Side-chain replacements in a nanobody modelled against a DUF2268 domain protein

The site on this target, a DUF2268 domain-containing putative Zn-dependent protease from Pseudomonadota, posed a mixed chemical problem. Much of it was loop, where arginines and exposed backbone groups lay close to a nonpolar patch of phenylalanine, proline and alanine. A binder had to cover that patch while finding partners for the polar groups around it. All effects on binding given here, like the structures themselves, came from prediction rather than experiment.

Target sequence: MHEVHHCLRMAGPGYGWTLGEALVSEGLAGQFVAHLLGSAAEPWERAFSLEALQTAPVPMGELEARYYDHSAWFFGTGDKPRWLGYALGYQMVGRWLASVGEPGVEAWLNVSAQEVMAAGLKEGLLSW

Starting nanobody: EVQLVESGGGLVQAGGSLRLSCVASGITISNDNLAWYRQPPGNERDWVATIEGEETDYADSVKGRFTVSRDNAKNTLYLQMNSLEPEDTATYYCWDNDRFIWGQGTLVTVSS

Folding the sequences together gives this model.
């Protein structure tokens, strides 16, 4: 199911080029599976609570980077903890879902990273 | 002042053992999601082990040789490192996943 969402989104806006777009793409795939199957989040998606992420909001400027260290954000090399990108993306999409209620299939496949990131910013996951 | 302070690093021969400690002050870490990372000389910091509740997880390179544990009464995280190899030479950092706090690091040097 996670892979199915990635495939379907590639027909629309795709995975994206920036860090923010990568985080949102992964978060949408994870939340999509959770909502379709009623399943719990995967360990990498629940690695950080919403409250933990809110203590260290990520600057918006970092999410605009087109060249970023994927291994650092997702696997915890460098200055990032393991799985930060997965958990942050998952929570940003969770805040977007809470704000829109029940999105239709088109919204799931086509929502912009910017819209999801705006929800993240509003909820203190991102900072100016 | 909130701090995580590692100790127990040093010079050890290949095949030897060390136990690292990470003592928290200014916070209680007994229920926190905690981890060890390491940074080999000239390389990036990389994940080693995580402990959350009673669950532990390890990087493939250290499985069976390293054991993470904690002592809540002493507010301390441990890393027992056995069968050390030169590749284990690094500065070891403790990390609190719930509070986004790094320790200062302790150097482990494994000589052949």
């Amino acid at each position: 199911m996670h892979e199915v969402h990635h495939c379907l989104r590639m027909a629309g806006p795709g995975y994206g080029w920036t860090l923010g777009e990568a985080l949102v793409s992964e978060g949408l795939a994870g939340q999509f599976v959770a909502h379709l199957l009623g399943s719990a989040a995967e360990p990498w998606e629940r690695a950080f609570s919403l409250e933990a992420l809110q203590t260290a909001p990520v600057p918006m400027g970092e999410l605009e980077a087109r060249y970023y260290d994927h291994s650092a954000w997702f696997f915890g090399t460098g200055d990032k903890p393991r799985w930060l990108g997965y958990a942050l993306g998952y929570q940003m999409v969770g805040r977007w879902l809470a704000s829109v209620g029940e999105p239709g299939v088109e919204a799931w496949l086509n929502v912009s990273a910017q819209e999801v990131m705006a929800a993240g910013l509003k909820e203190g996951l991102l900072s100016w | 002042e909130v701090q995580l302070v590692e100790s127990g690093g040093g010079l050890v021969q290949a095949g030897g053992s060390l136990r690292l400690s990470c003592v928290a002050s200014g916070i209680t870490i007994s229920n926190d999601n905690l981890a060890w990372y390491r940074q080999p000389p000239g390389n990036e910091r990389d994940w080693v082990a995580t402990i959350e509740g009673e669950e532990t997880d390890y990087a493939d390179s250290v499985k069976g040789r390293f054991t993470v544990s904690r002592d809540n009464a002493k507010n301390t995280l441990y890393l027992q490192m056995n069968s050390l190899e030169p590749e284990d030479t690094a500065t070891y950092y403790c990390w609190d996943n719930d509070r986004f706090i790094w320790g200062q690091g302790t150097l482990v040097t494994v000589s052949s």

Residues were numbered sequentially along each chain, not by an antibody scheme. In the starting model, the binder's framework lay along a target loop. Binder Y37 packed on target P81 and hydrogen-bonded to the backbone of R82, binder R45 made a backbone hydrogen bond with target G78, and binder W47 rested against target R82. Binder E44 touched target T77 and sat near the like charge of target D69. CDR2 supplied a salt bridge to target R82, while CDR3 covered the nonpolar patch.

Every replacement was made in the binder. Each round was compared with the reference, meaning the best design up to that point.

Round 1 combined N97P and F100D in CDR3, and predicted binding was greatly reduced. Binder N97 had hydrogen-bonded to the backbone of target A47 and packed on F48, while binder F100 had covered target F48, A52, A56 and L84. The variant could not be placed with confidence. Proline cannot donate a hydrogen bond and aspartate is costly to bury, so either could have been responsible.

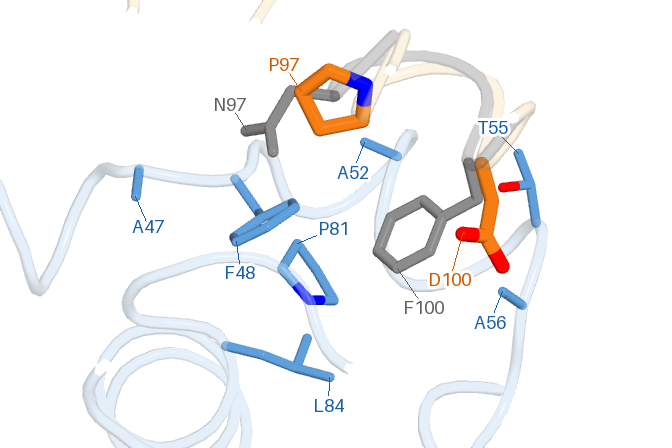
F100D and N97P overlaid on the earlier pose near target A47, F48, A52 and L84, with old side chains gray, new ones orange and target residues blue. The close-ups each come from a single predicted structure, whose polar contacts are dashed; the description keeps to bonds found in a majority of the models.

In round 2, D98A and F100M improved predicted binding. Binder position 98 only grazed target A52, before and after. M100 kept the packing on target F48 and A52 but gave up A56 and L84. Elsewhere, binder W95 gained contact with target F48, and binder E44 lost contact with target T77. Shedding a charge beside the nonpolar patch may have helped, as may the flexibility of methionine, but the two were not separated. This variant became the reference.

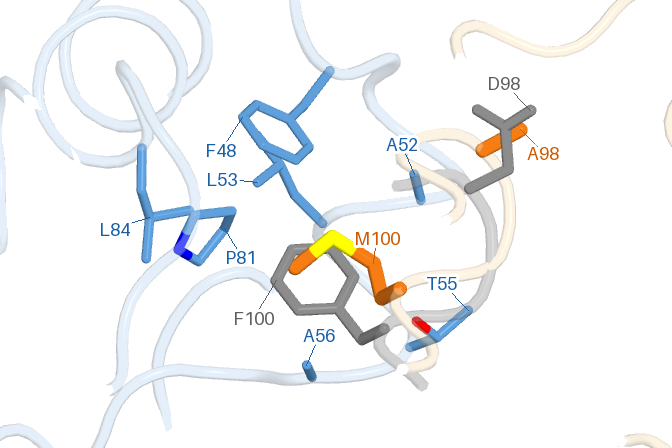
F100M and D98A near target F48, A52, A56 and L84.

Round 3 paired D57E in CDR2 with A98P, and computed binding went down sharply. Binder D57 had formed the salt bridge with target R82, and no reliable pose remained. Glutamate kept the charge but held it farther out, while proline restricted the CDR3 backbone beside target A52. Either might have upset the fit.

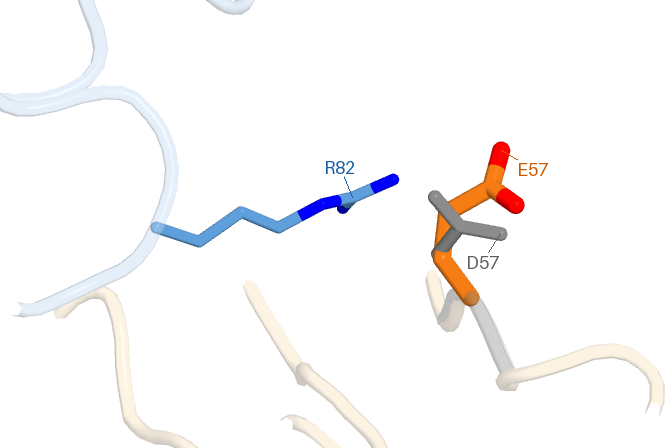
D57E overlaid on the earlier pose beside target R82.

D57W and N97L, in round 4, were predicted to be strongly deleterious. Tryptophan removed the negative charge facing target R82, and leucine removed the side-chain amide near the backbone of target A47. With no dependable model of the complex, there was no sign that added nonpolar surface could compensate for these polar groups.

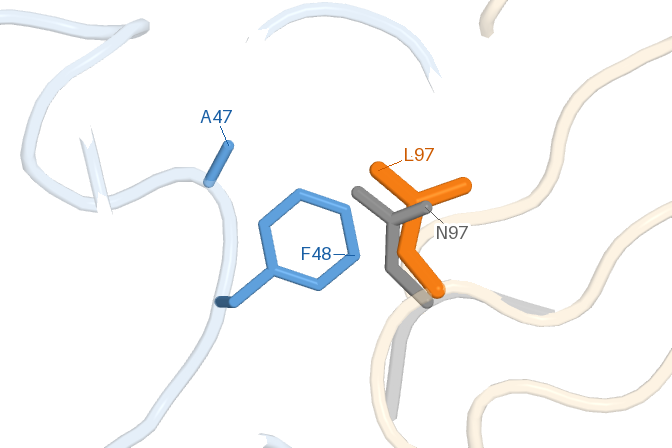
N97L overlaid on the earlier pose beside target A47 and F48.

Round 5 tested A98I alone, and predicted binding was greatly reduced. Binder A98 had made only marginal contact with target A52, so the old contacts did not explain why the pose became uncertain. A bulky side chain branched next to the backbone may have crowded the target helix or altered the shape of CDR3.

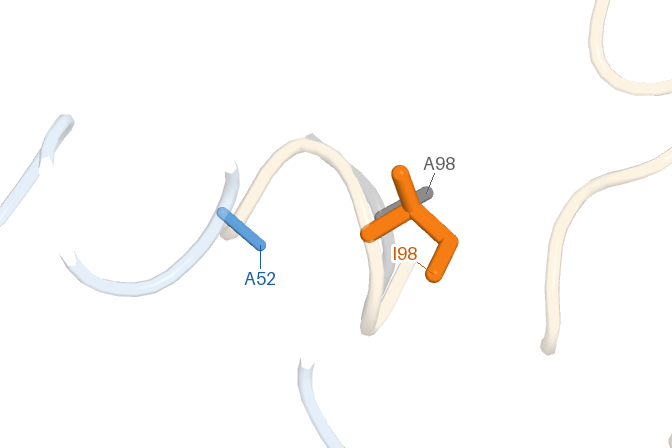
A98I overlaid on the earlier pose beside target A52.

With W95M and N97L in round 6, computed binding went down steeply. Binder W95 had packed on target F48 and P81, and binder N97 had engaged target A47 and F48. Both changes therefore affected the cover over F48, and the variant had no well-defined position. Leucine at 97 was shared with round 4, which cast suspicion on it without isolating it.

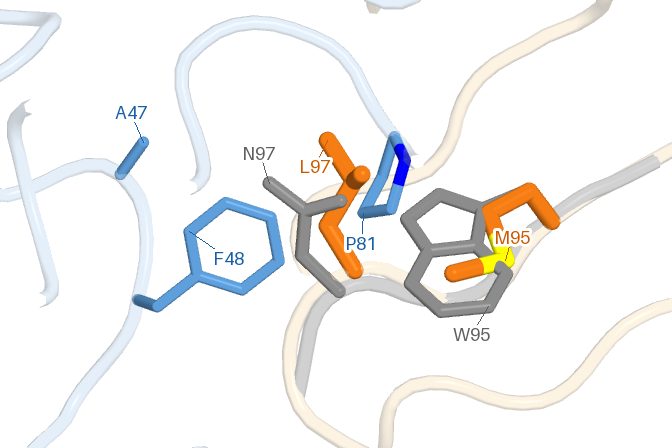
N97L and W95M overlaid on the earlier pose near target A47, F48 and P81.

Round 7 introduced E52Q and D57W, both in CDR2, and was predicted to be highly deleterious. In the reference, binder E52 formed a salt bridge with target R46, as binder D57 did with target R82. The replacements neutralized both carboxylates, a plausible reason why no trustworthy complex emerged.

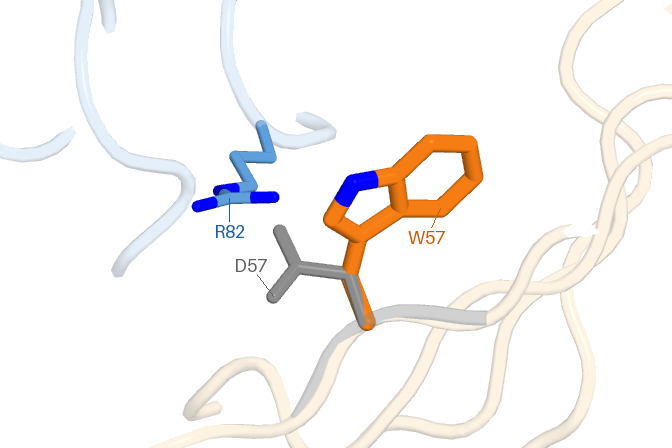
D57W overlaid on the earlier pose beside target R82.

In round 8, N97S and M100E greatly reduced predicted binding. Serine can donate a hydrogen bond, but it may have been too short to reach the backbone of target A47. Glutamate put a charge where binder M100 had packed on target F48 and A52. The pose was unresolved, as in round 1, which had also combined a change at 97 with an acid at 100.

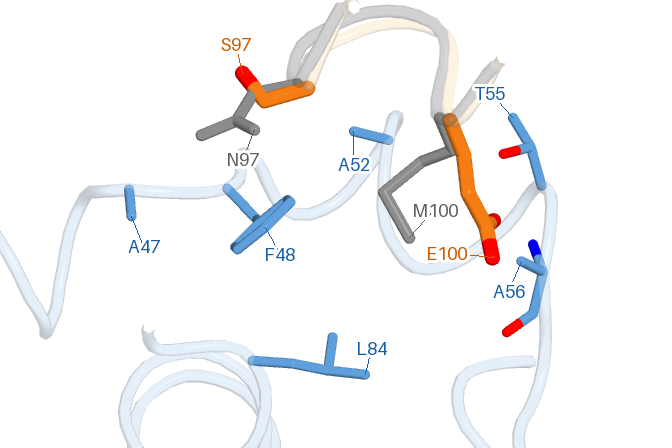
M100E and N97S overlaid on the earlier pose near target A47, F48 and A52.

Round 9 made the single replacement N97G, and computed binding went far down. Glycine removed the side chain that had lain against target F48 at the hydrogen bond to A47, and it probably loosened the loop as well. This change alone left the binder without a credible pose, suggesting that the loss of asparagine had also contributed in the earlier pairs.

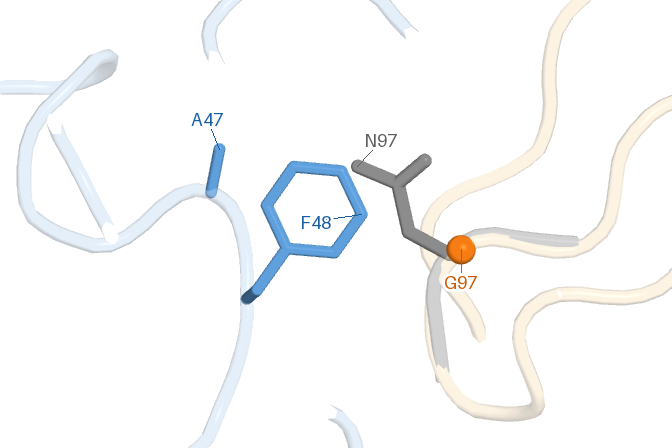
N97G overlaid on the earlier pose beside target A47 and F48.

Round 10 combined N33I in CDR1 with M100F, and predicted binding was much reduced. Binder N33 had only brushed target A47, while M100 had packed on target F48 and A52. No reliable new contacts could be read. Since phenylalanine at 100 had been accommodated in the starting design, isoleucine at 33 was a reasonable suspect, although the pair did not settle the matter.

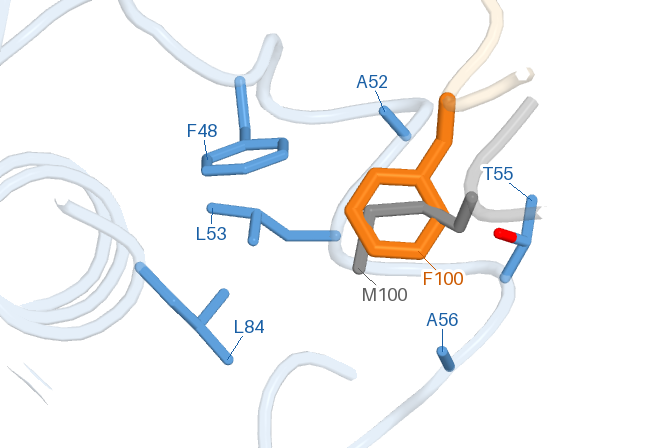
M100F near target F48, A52, A56 and L84.

W95M and R99Y, in round 11, were predicted to be beneficial. Binder M95 kept the contact with target P81 but not that with F48, and binder framework residue W102 now packed on P81 too. Position 99 remained in glancing contact with target T55. The slimmer methionine may have made room for W102, and tyrosine removed a positive charge from a binder facing an arginine-bearing site. Neither could be credited alone, but the result pointed further toward N97L as the difficulty in round 6. Both replacements entered the reference.

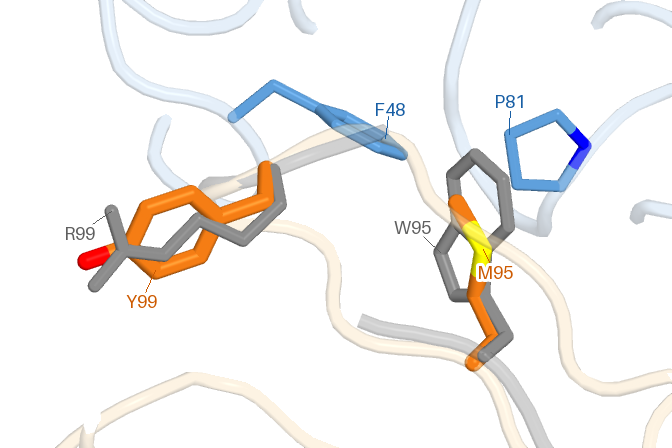
W95M and R99Y, with target F48 and P81.

In round 12, N33K and T50K made computed binding go down sharply. Binder N33 and T50 had lain at the edge of contact with target A47 and R82, respectively, and the variant could not be positioned reliably. Two long, positive side chains may have crowded the interface or been repelled by the target's arginines.

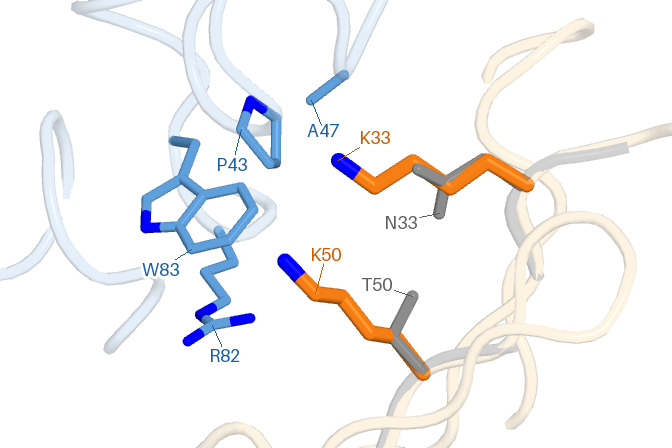
N33K and T50K overlaid on the earlier pose near target A47, R82 and W83.

Round 13 placed N33S and T50A at the same positions, and predicted binding was again greatly reduced. These small, uncharged residues also gave an uncertain pose, so bulk and charge could not account for both results. The faint original contacts with target A47 and R82 offered little explanation. Binder N33 or T50 may instead have helped to hold the binding loops in shape.

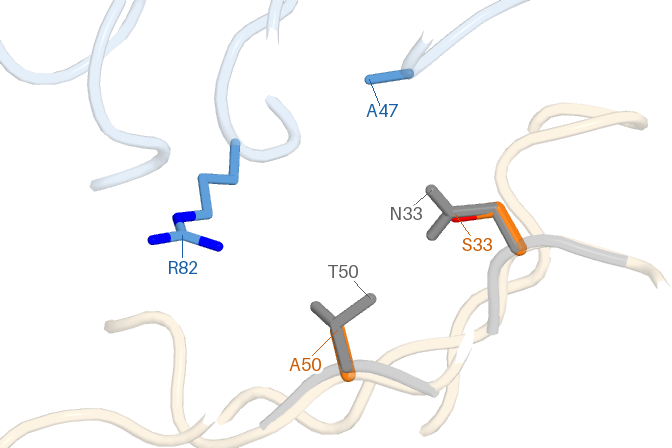
N33S and T50A overlaid on the earlier pose near target A47 and R82.

Round 14 joined D57Y with A98K and was predicted to be strongly deleterious. Tyrosine could not reproduce the salt bridge to target R82, and lysine brought length and charge next to target A52. No convincing pose was found. Position 98 had already proved sensitive on its own, so the loss could not be assigned to the salt bridge alone.

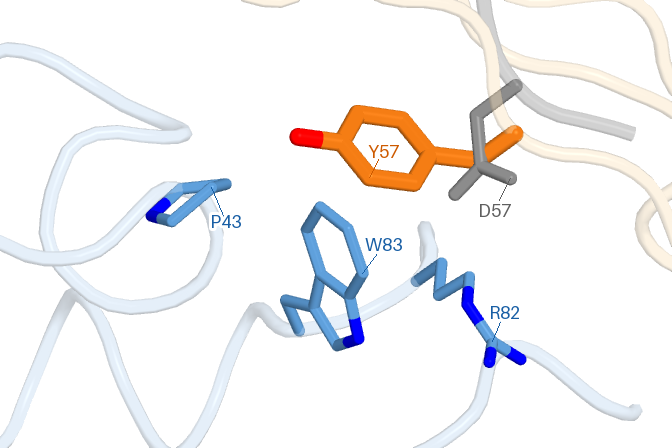
D57Y near target P43, R82 and W83.

N33V and N97E, in round 15, reduced predicted binding by a wide margin. Both asparagines had bordered target A47, and the complex was poorly defined without them. A glutamate carboxylate cannot donate a hydrogen bond to a backbone carbonyl and would sit poorly against target F48. Valine at 33 may have added to the loss.

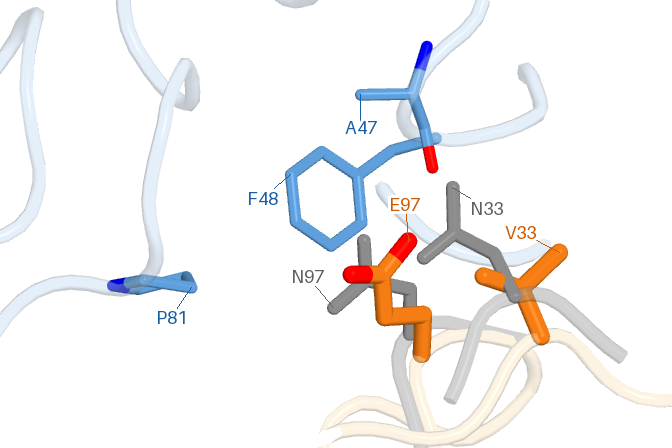
N97E and N33V near target A47, F48 and P81.

Round 16 tested E52D alone, and computed binding went up. Binder D52 formed a salt bridge with target R46, just as E52 had. The gain therefore came with the same partner and the same charge, perhaps because the shorter side chain suited the spacing or gave up less flexibility on binding. This variant became the reference.

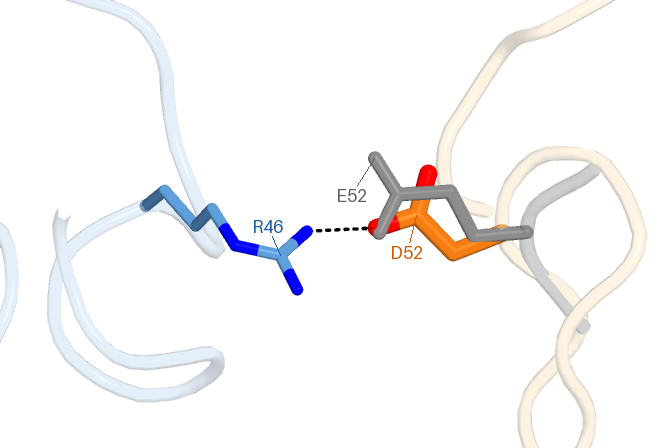
E52D beside target R46.

The round 16 variant was the best design overall, carrying E52D, W95M, D98A, R99Y and F100M. Its predicted binding was greatly improved over the start, and its interface was modelled with confidence. Binder E44 was again in contact with target T77.

Final nanobody: EVQLVESGGGLVQAGGSLRLSCVASGITISNDNLAWYRQPPGNERDWVATIDGEETDYADSVKGRFTVSRDNAKNTLYLQMNSLEPEDTATYYCMDNAYMIWGQGTLVTVSS

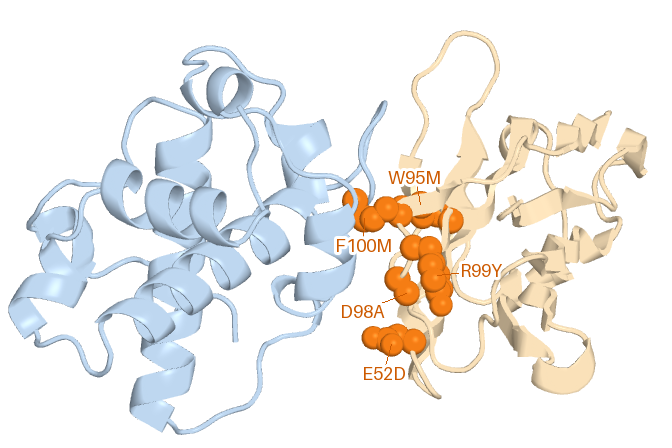
The whole final complex, with the target pale blue, the binder pale orange and side chains that differ from the start as orange spheres.

Taken together, the predictions favored a binder that met the target's arginines with carboxylates and its nonpolar patch with nonpolar side chains. Aspartate at binder 52 was preferred to glutamate for target R46. Aspartate at 57 served target R82, although it was only ever replaced alongside another residue. Asparagine at 97 linked the backbone of target A47 with packing on F48, and every variant lacking it fared much worse. Methionine at 100 covered target F48 and A52, while M95, W102 and Y37 gathered on target P81. A98 and Y99 were each gained as part of a pair. Framework residues R45 and W47 lay against target G78 and R82 but were never varied.

The predictions argued against replacing binder N97 or putting isoleucine at 98. Less directly, because the replacements came in pairs, they disfavored acids at 100, proline or lysine at 98, loss of the CDR2 carboxylates, and changes to N33 or T50. Even positions that scarcely met the target were not safe to vary freely.